Improving a nanobody against small ribosomal subunit protein uS10

The target is small ribosomal subunit protein uS10: MAFKDTGKAPVEAEVAIHRIRITLTSRNVKSLEKVCADLIRGAKEKSLKVKGPVRMPTKTLRITTRKTPCGEGSKTWDRFQMRIHKRLIDLHSPSEIVKQITSISIEPGVEVEVTIADA

The starting nanobody, numbered sequentially along the chain, is: EVQLVESGGGVVQPGGSLRLSCAASGFTNPINAMYWYRQAAGIERELIASIYRNGRTAYVDSVKGRFTISRDNSENTMYLQMNSLRAEDTGLYYCTANSWEERPGTFRLLHYWGQGTLVTVSS

Predicted starting complex, target first:
């Protein structure tokens, strides 16, 4: 036999466990919570240890948009507040399992980034 | 390169029906989900319907029961059947889709947009 078995080709047995951070941001808190819940449920179905979702401080952008027009007109000021919500979910998992968990539908209003940190 | 091409927009009377299509091409990774957005004049774009990779659909309340999103897996094409159209449904309808892009040490969900197809509901 020409095959060399270095530890029974145990690639799966030697799959590295990484610290995985899923960062989610959205202006829509309902969408954000739904996506977070779906991700956590998927991770628990895979028997992974899950930390989070950790609520990060909400950014509030206050924008006063009104320039005094030349001449006449309404002088009403529009004040817009924009809240940007952020959540973190931390896992210890092979990256392949994270790909399975994130194979859910995530609406465009939710920005998602998965970071694989050195363990 | 990724392209999303919408078609099927037009002028229709109130109570009428239209079927929009979105043909997706150029994706090297599986499409995670596809969506329809619409934009009326002077208003922000709004998400109106979603279809997920697993076939699950979701709708905004204002279109539930009137609009149906569907997908033809063999042609990578998404559809929006719009029934009982109202004047408030007038706007530019955008197809969007997303897929995961892998980078060193991260994955990011990338969103792609079509150019839009105009729907006008008037007499």
């Amino acid at each position: 036999m020409a095959f060399k078995d270095t530890g029974k080709a145990p690639v799966e047995a030697e799959v590295a466990i990484h610290r995985i951070r899923i960062t989610l941001t959205s202006r829509n808190v309902k969408s954000l919570e739904k996506v977070c819940a779906d991700l956590i449920r998927g991770a628990k179905e895979k028997s992974l240890k899950v930390k989070g979702p950790v609520r990060m401080p909400t950014k509030t952008l206050r924008i006063t948009t009104r320039k005094t027009p030349c001449g006449e007109g309404s002088k009403t000021w529009d004040r817009f507040q924009m809240r940007i919500h952020k959540r973190l979910i931390d896992l210890h998992s092979p990256s392949e399992i994270v790909k399975q968990i994130t194979s859910i539908s995530i609406e465009p209003g939710v920005e998602v980034e998965v970071t694989i940190a050195d363990a | 390169e990724v392209q999303l091409v919408e078609s099927g927009g037009g002028v229709v009377q109130p109570g009428g029906s239209l079927r929009l299509s979105c043909a997706a091409s150029g994706f090297t990774n599986p499409i995670n989900a596809m969506y329809w957005y619409r934009q009326a004049a002077g208003i922000e774009r709004e998400l109106i319907a979603s279809i997920y990779r697993n076939g699950r659909t979701a709708y905004v309340d204002s279109v539930k029961g009137r609009f149906t999103i569907s997908r033809d897996n063999s042609e990578n094409t998404m559809y929006l059947q719009m029934n009982s159209l109202r004047a408030e449904d007038t706007g530019l309808y955008y197809c969007t889709a997303n897929s995961w892009e892998e980078r060193p040490g991260t994955f990011r969900l990338l969103h792609y947009w079509g150019q839009g197809t105009l729907v006008t509901v008037s007499s």

Nothing here is measured; all structures and binding effects are computational predictions.

The first variant is L109A, and the change seems to help predicted binding. In the binder's CDR3, L109 rests against target I106 and makes a backbone hydrogen bond with target V112. Alanine keeps both contacts, so the larger side chain appears unnecessary. Elsewhere, binder N32 gains a hydrogen bond to target S103 and binder Y52 reaches target I104, while binder W100 leaves target V112. The smaller residue may let the neighboring loops settle closer. This variant becomes the parent sequence, the one that further edits are made on and compared with.

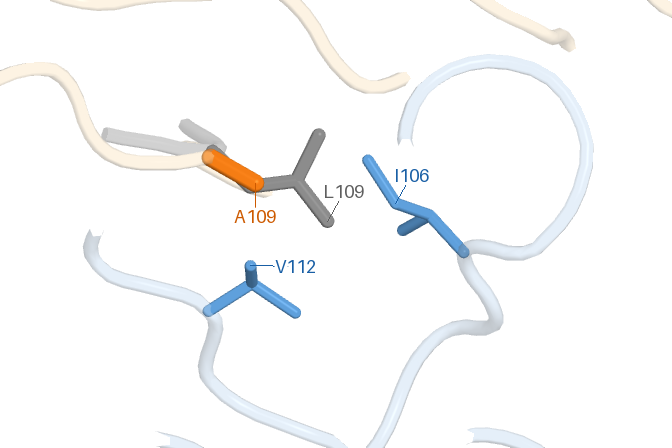
L109A is shown with target I106 and V112, with the old side chain in gray, the new one in orange and target residues in blue. These views use one predicted model apiece and draw its polar contacts as dashes; some don't hold up in repeat predictions, and the text doesn't count them.

A note on N32Y/R53K: it weakens predicted affinity for the target. In CDR1, tyrosine still touches target S103 but loses the hydrogen bond that asparagine makes. Binder position 53, in CDR2, has no lasting target contact as either arginine or lysine. The lost bond is the likelier cause, though this pair alone cannot separate the edits. Neither is kept.

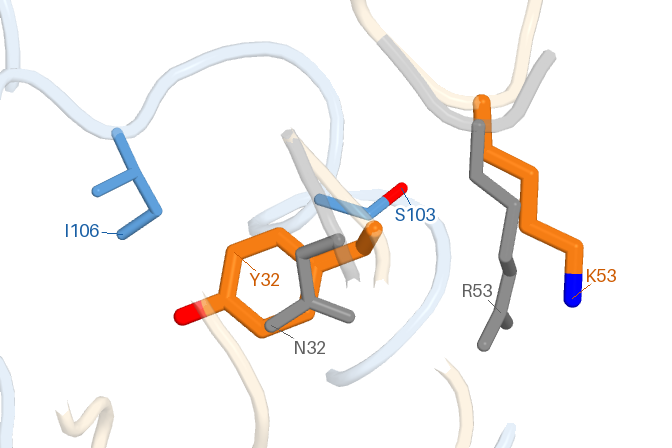
N32Y/R53K is shown with target S103 and I106.

For the binder in complex with the target, G105N is predicted to be affinity-neutral. This CDR3 position bonds to target I116 backbone to backbone, which asparagine does just as glycine does. New contacts from binder Y52 to target S105 and from binder N98 to target I106 bring no clear benefit, and the parent sequence keeps its glycine.

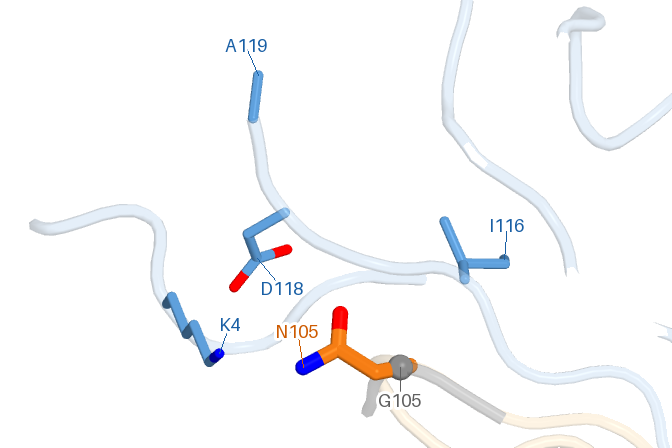
G105N is shown with target K4, I116, D118 and A119.

The computed change in binding for A58K/F107Y/H111F is an increase. In CDR2, A58 has no stable contact, whereas the long, positive lysine forms a salt bridge with target D38. In CDR3, Y107 preserves the phenylalanine's packing against target K99, V114 and I116 and its backbone bond to V114, and adds a hydrogen bond to the backbone of K99. Binder F111 gives up the histidine's bond to the backbone of target V110 but extends its contact from target P108 to I106 and E107 as well. Each edit offers a plausible gain, so none gets sole credit. All three enter the parent sequence.

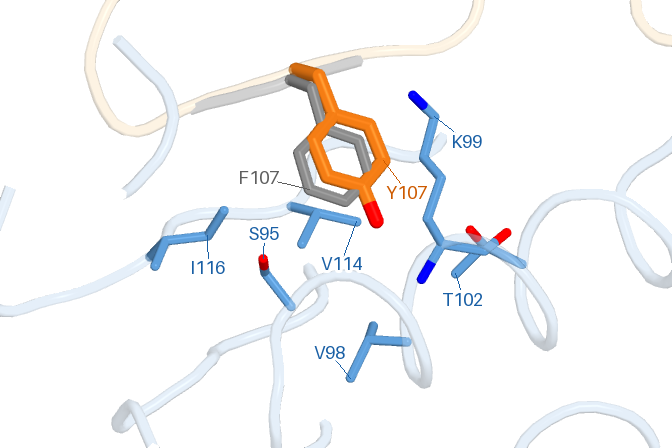
F107Y is shown with target residues including K99, T102, V114 and I116.

In this model, R53K alone appears to leave the binder no better or worse at binding the target. Neither side chain holds a target contact, and the charge is unchanged. That strengthens the inference that N32Y is what hurts the earlier pair. The edit is not carried forward.

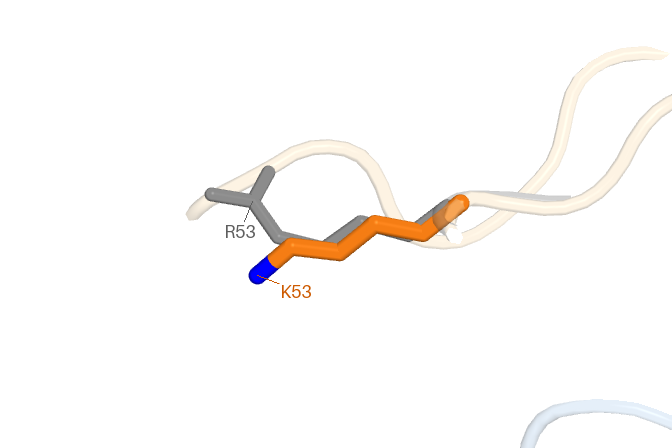
R53K is shown with no target residue near enough to draw.

So here's the deal with Y52A/R56W/Y107N: it is predicted to bind the target far worse. In CDR2, A52 still touches target S103 and I104 but loses the tyrosine's hydrogen bond to the backbone of target I106. Binder W56 removes a positive charge near target R41, yet drops the arginine's bond to the backbone of target I104 and only grazes the surface. Binder N107 retains the backbone bond to target V114 with none of the ring's packing. The salt bridge from binder E102 to target K99 also goes. The damage could come from several of these losses, and the parent sequence stands.

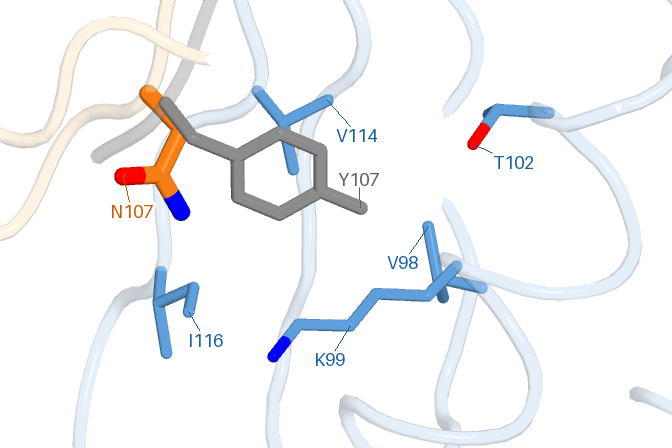
Y107N is shown with target V98, K99, T102, V114 and I116.

The N32L change seems to hurt predicted binding. Binder N32 sits against target S103 and, in this parent sequence, hydrogen bonds to its backbone. Leucine is similar in size but has no polar group, and it merely brushes target S103 and I106. Together with the tyrosine result, this suggests that the site needs a well-placed hydrogen bond more than hydrophobic bulk. Asparagine stays.

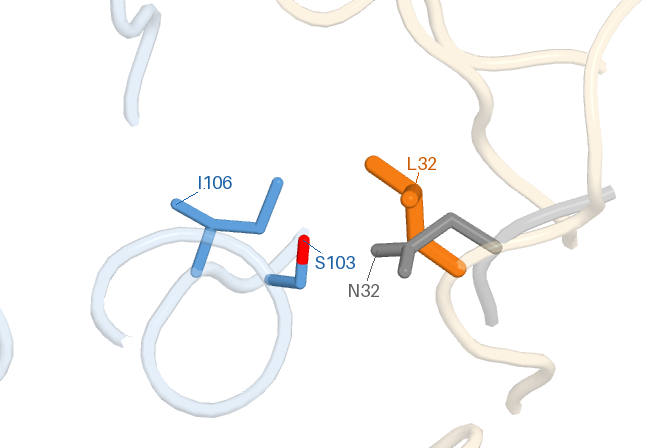
N32L is shown with target S103 and I106.

As for Y35I/G105H, it greatly weakens predicted affinity. In CDR1, Y35 hydrogen bonds to the backbone of target I106 and lies against target E107 and P108. Isoleucine, shorter and without a hydroxyl, keeps only the proline contact. Binder H105 maintains the backbone bond to target I116, but its neighbor T106 loses hydrogen bonds to target E113 and V114. Removing the tyrosine is a likely cause, although the histidine may contribute. Both edits are dropped.

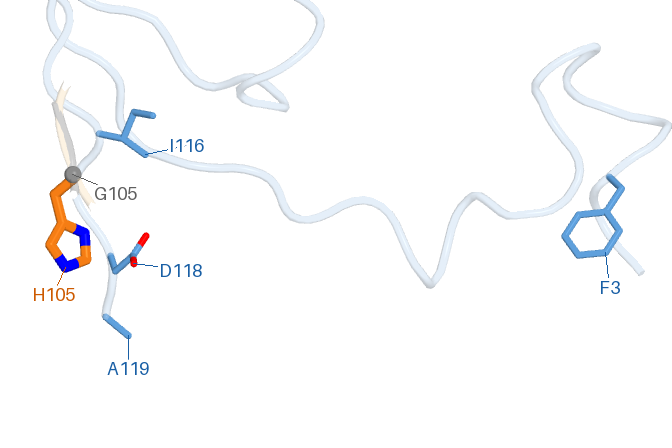
G105H is shown with target F3, I116, D118 and A119.

In the modelled complex, T106W/F111Y is an affinity-enhancing change. Both edits are in CDR3. Tryptophan loses the threonine's bond to the backbone of target V114, but still hydrogen bonds to target E113 and now lays its broad ring against it. Binder Y111 stays on target E107 and P108, trading contact with target I106 for a hydrogen bond to the E107 backbone. Binder R56 also gains a salt bridge with target D38. Rings that can both pack and hydrogen bond seem to suit this partly polar surface, though the edits are not tested separately. Both join the parent sequence.

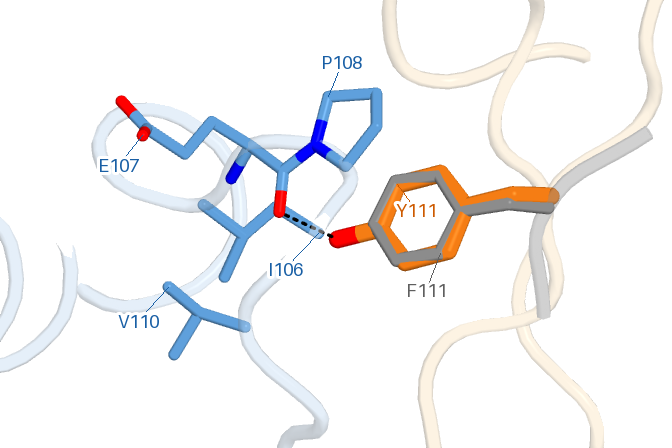
F111Y is shown with target I106, E107, P108 and V110.

For G105P, the computed change in binding is a decrease. The backbone bond to target I116 survives, but binder W106 loses its hydrogen bond to target E113, and binder Y107 switches its bond from the backbone of target K99 to target T102. Since asparagine is tolerated here, the trouble is probably proline's rigid backbone displacing its neighbors. The parent sequence is unchanged.

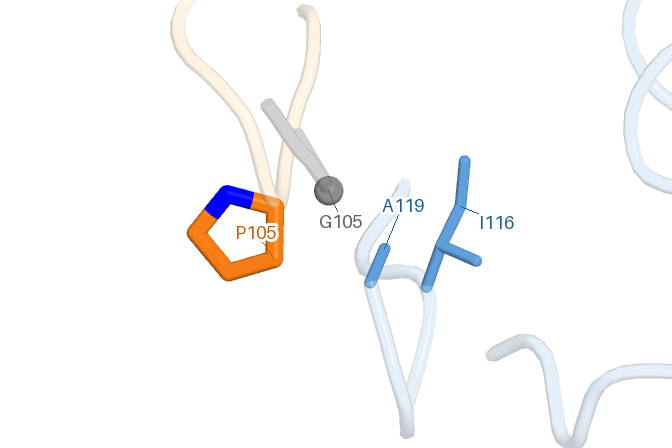
G105P is shown with target I116 and A119.

In this model, P30S/N32D/Y107M appears to leave the binder much worse at binding the target. Position 30 in CDR1 makes no consistent contact before or after. Binder D32 lacks the amide that lets asparagine donate a hydrogen bond to the backbone of target S103, and it hardly meets that residue. Binder M107 keeps contact with target K99 and V114 but loses the bond to the K99 backbone. Binder W100 also lets go of target K99 and S103. The edits at 32 and 107 are both reasonable suspects, and the variant is set aside.

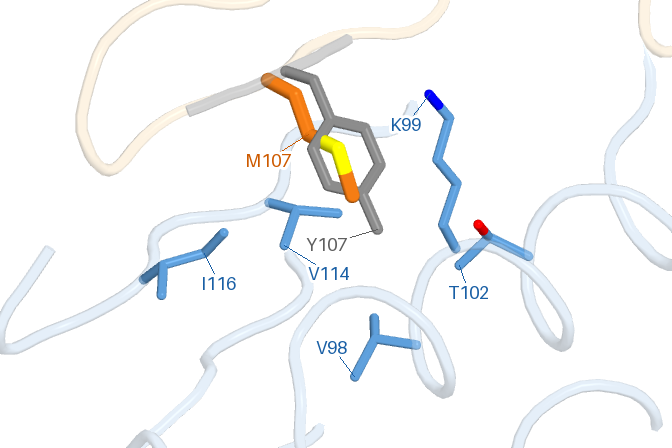
Y107M is shown with target V98, K99, T102, V114 and I116.

Here's the deal with N32V/N98F/R108H: it is expected to bind the target worse. Binder V32 touches target S103 without the hydrogen bond. In CDR3, F98 and H108 keep the partners of the residues they replace, target I106 and E113 respectively. The salt bridge from binder R56 to target D38 disappears, while binder Y111 gains contacts with target I106 and V110. The result fits the other replacements of binder N32, without clearing the CDR3 edits. None is kept.

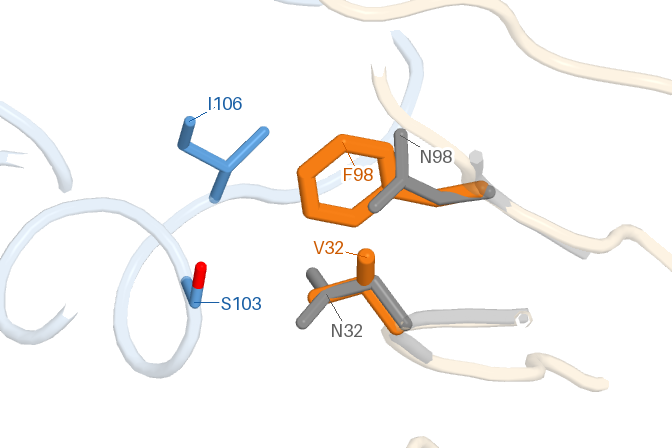
N32V and N98F are shown with target S103 and I106.

The E102R change seems to do little or nothing to predicted binding. The CDR3 glutamate forms a salt bridge with target K99, whereas arginine lies against that lysine and brings a like charge close. That sounds costly, but exposed salt bridges often contribute little, and new contacts from binder Y107 to target T102 and I116 may offset losses at binder R56 and W100. The contacts do not settle it. The parent sequence retains E102.

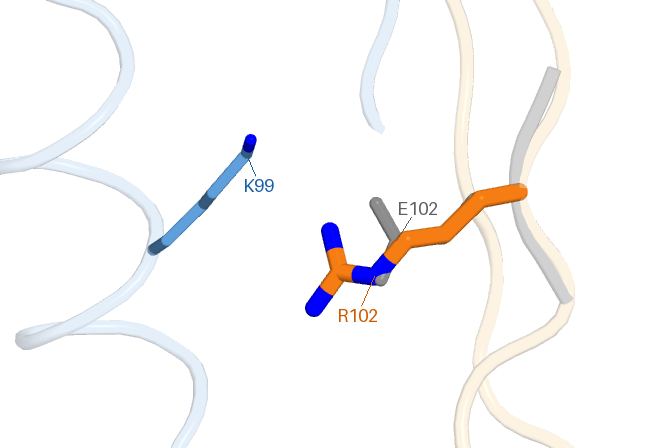
E102R is shown with target K99.

A note on Y107M/A109R/Y111K: it sharply weakens predicted affinity. The binder shifts on the target with these CDR3 edits. Methionine again loses the hydrogen bond to the backbone of target K99. Arginine keeps the backbone bond to target V112 and touches target I106, but restores bulk where shrinking the side chain is favorable. Lysine gives up the tyrosine's hold on target E107 and only skims target P108. Binder N32, Y35 and framework Y37 lose contacts too, which suggests a disturbance across the interface that cannot be pinned on one edit. The parent sequence stands.

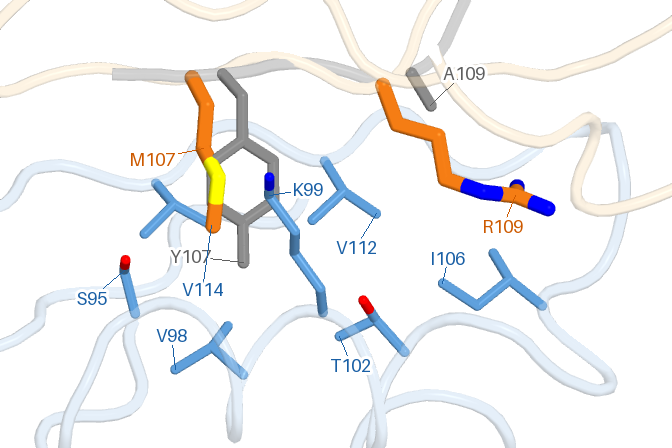
Y107M and A109R are shown with target residues including K99, I106, V112 and V114.

For the binder in complex with the target, R56L/G105Q/Y107F is computed to be affinity-neutral. Leucine loses the salt bridge with target D38 and the bond to the backbone of target I104, although binder K58 now bonds to that backbone. Glutamine keeps the backbone pairing with target I116 and reaches target A119. Phenylalanine loses the hydroxyl's bond but stays against target K99 and V114 and adds target V98. Binder W106 comes away from target E113. Either gains balance losses or the lost contacts matter little. These edits are not carried forward.

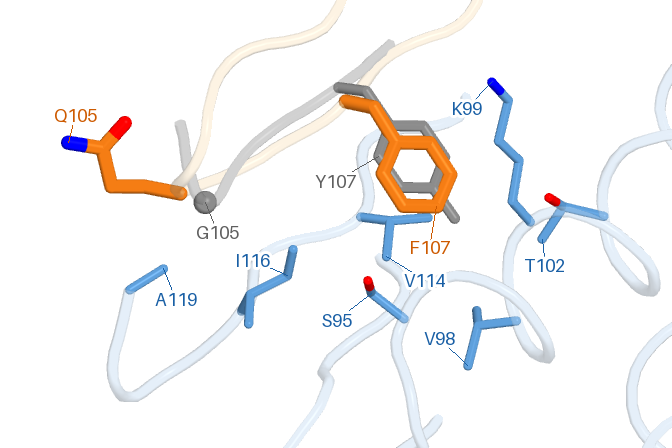
Y107F and G105Q are shown with target residues including V98, K99, V114, I116 and A119.

The predicted change in binding for T96I/W106P/Y107D is a large decrease. Within CDR3, I96 touches target P108 as threonine does, while P106 loses the hydrogen bond to target E113 and may distort the loop. Binder D107 gains a salt bridge with target K99 and keeps the backbone bond to target V114, but no longer packs against that valine or bonds to the lysine's backbone. A charge in this largely hydrophobic spot could cost more than the salt bridge returns, though the proline may share the blame. The variant is dropped.

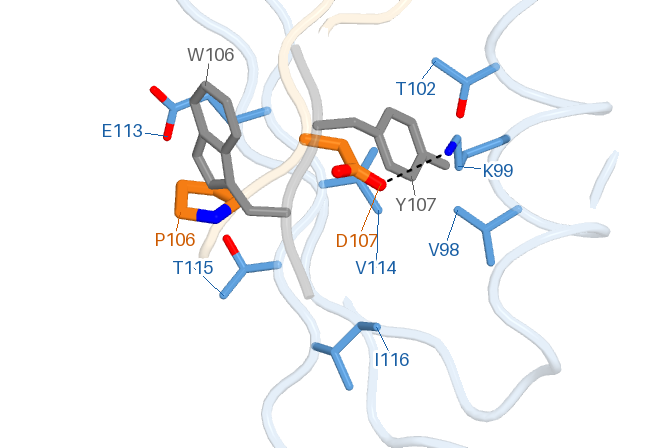
Y107D and W106P are shown with target residues including K99, E113, V114 and T115.

In this model, Y35M appears to leave the binder worse at binding the target. Like isoleucine at this CDR1 position, methionine keeps contact with target P108 but loses target E107 and the hydrogen bond to the backbone of target I106. Binder Y52 loses its bond to that backbone too, and framework L47 leaves target E107. This single edit shows that the tyrosine matters, probably through both its ring and its hydroxyl, and Y35 stays.

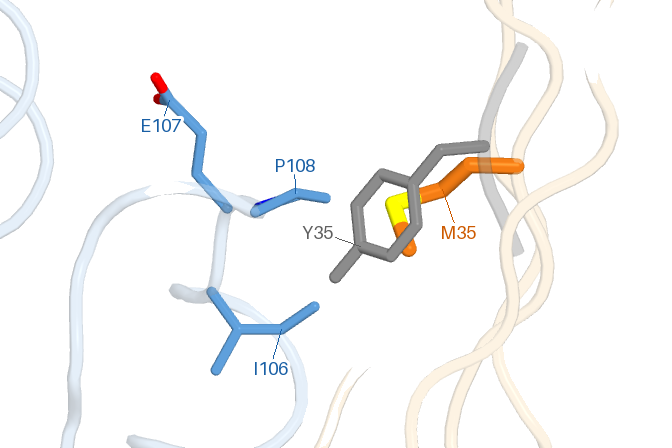
Y35M is shown with target I106, E107 and P108.

The best design overall carries A58K/T106W/F107Y/L109A/H111Y. It has a confidently modelled interface and is predicted to bind far better than the starting nanobody.

Its sequence is: EVQLVESGGGVVQPGGSLRLSCAASGFTNPINAMYWYRQAAGIERELIASIYRNGRTKYVDSVKGRFTISRDNSENTMYLQMNSLRAEDTGLYYCTANSWEERPGWYRALYYWGQGTLVTVSS

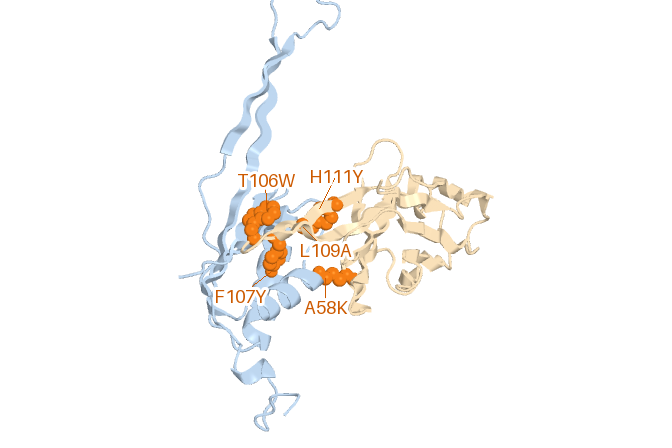
The whole final complex is shown with the target in pale blue, the binder in pale orange and the side chains that differ from the start as orange spheres.

The predictions favor a binder whose CDR3 runs along the target's strand, with binder positions 105, 107 and 109 bonding through their backbones to target I116, V114 and V112. Binder 107 does best as an aromatic residue against target K99 and V114. Tyrosine and phenylalanine both serve, while every variant with asparagine, methionine or aspartate there fares far worse, always alongside other edits. Binder 109 favors a small side chain, alanine.

Along target S103 to P108, the predictions favor side chains that both pack and hydrogen bond to the backbone. The evidence is clearest for binder N32 and Y35, and comes from combined edits for binder Y52 and Y111. Binder K58 near target D38 and binder W106 against target E113 belong to improved variants, but their separate worth is unknown. Binder 53 tolerates lysine, 102 a charge reversal and 105 an amide side chain. The things to avoid in the binder are replacing N32 or Y35, putting proline at 105 and probably 106, and removing the rings at 52, 107 or 111.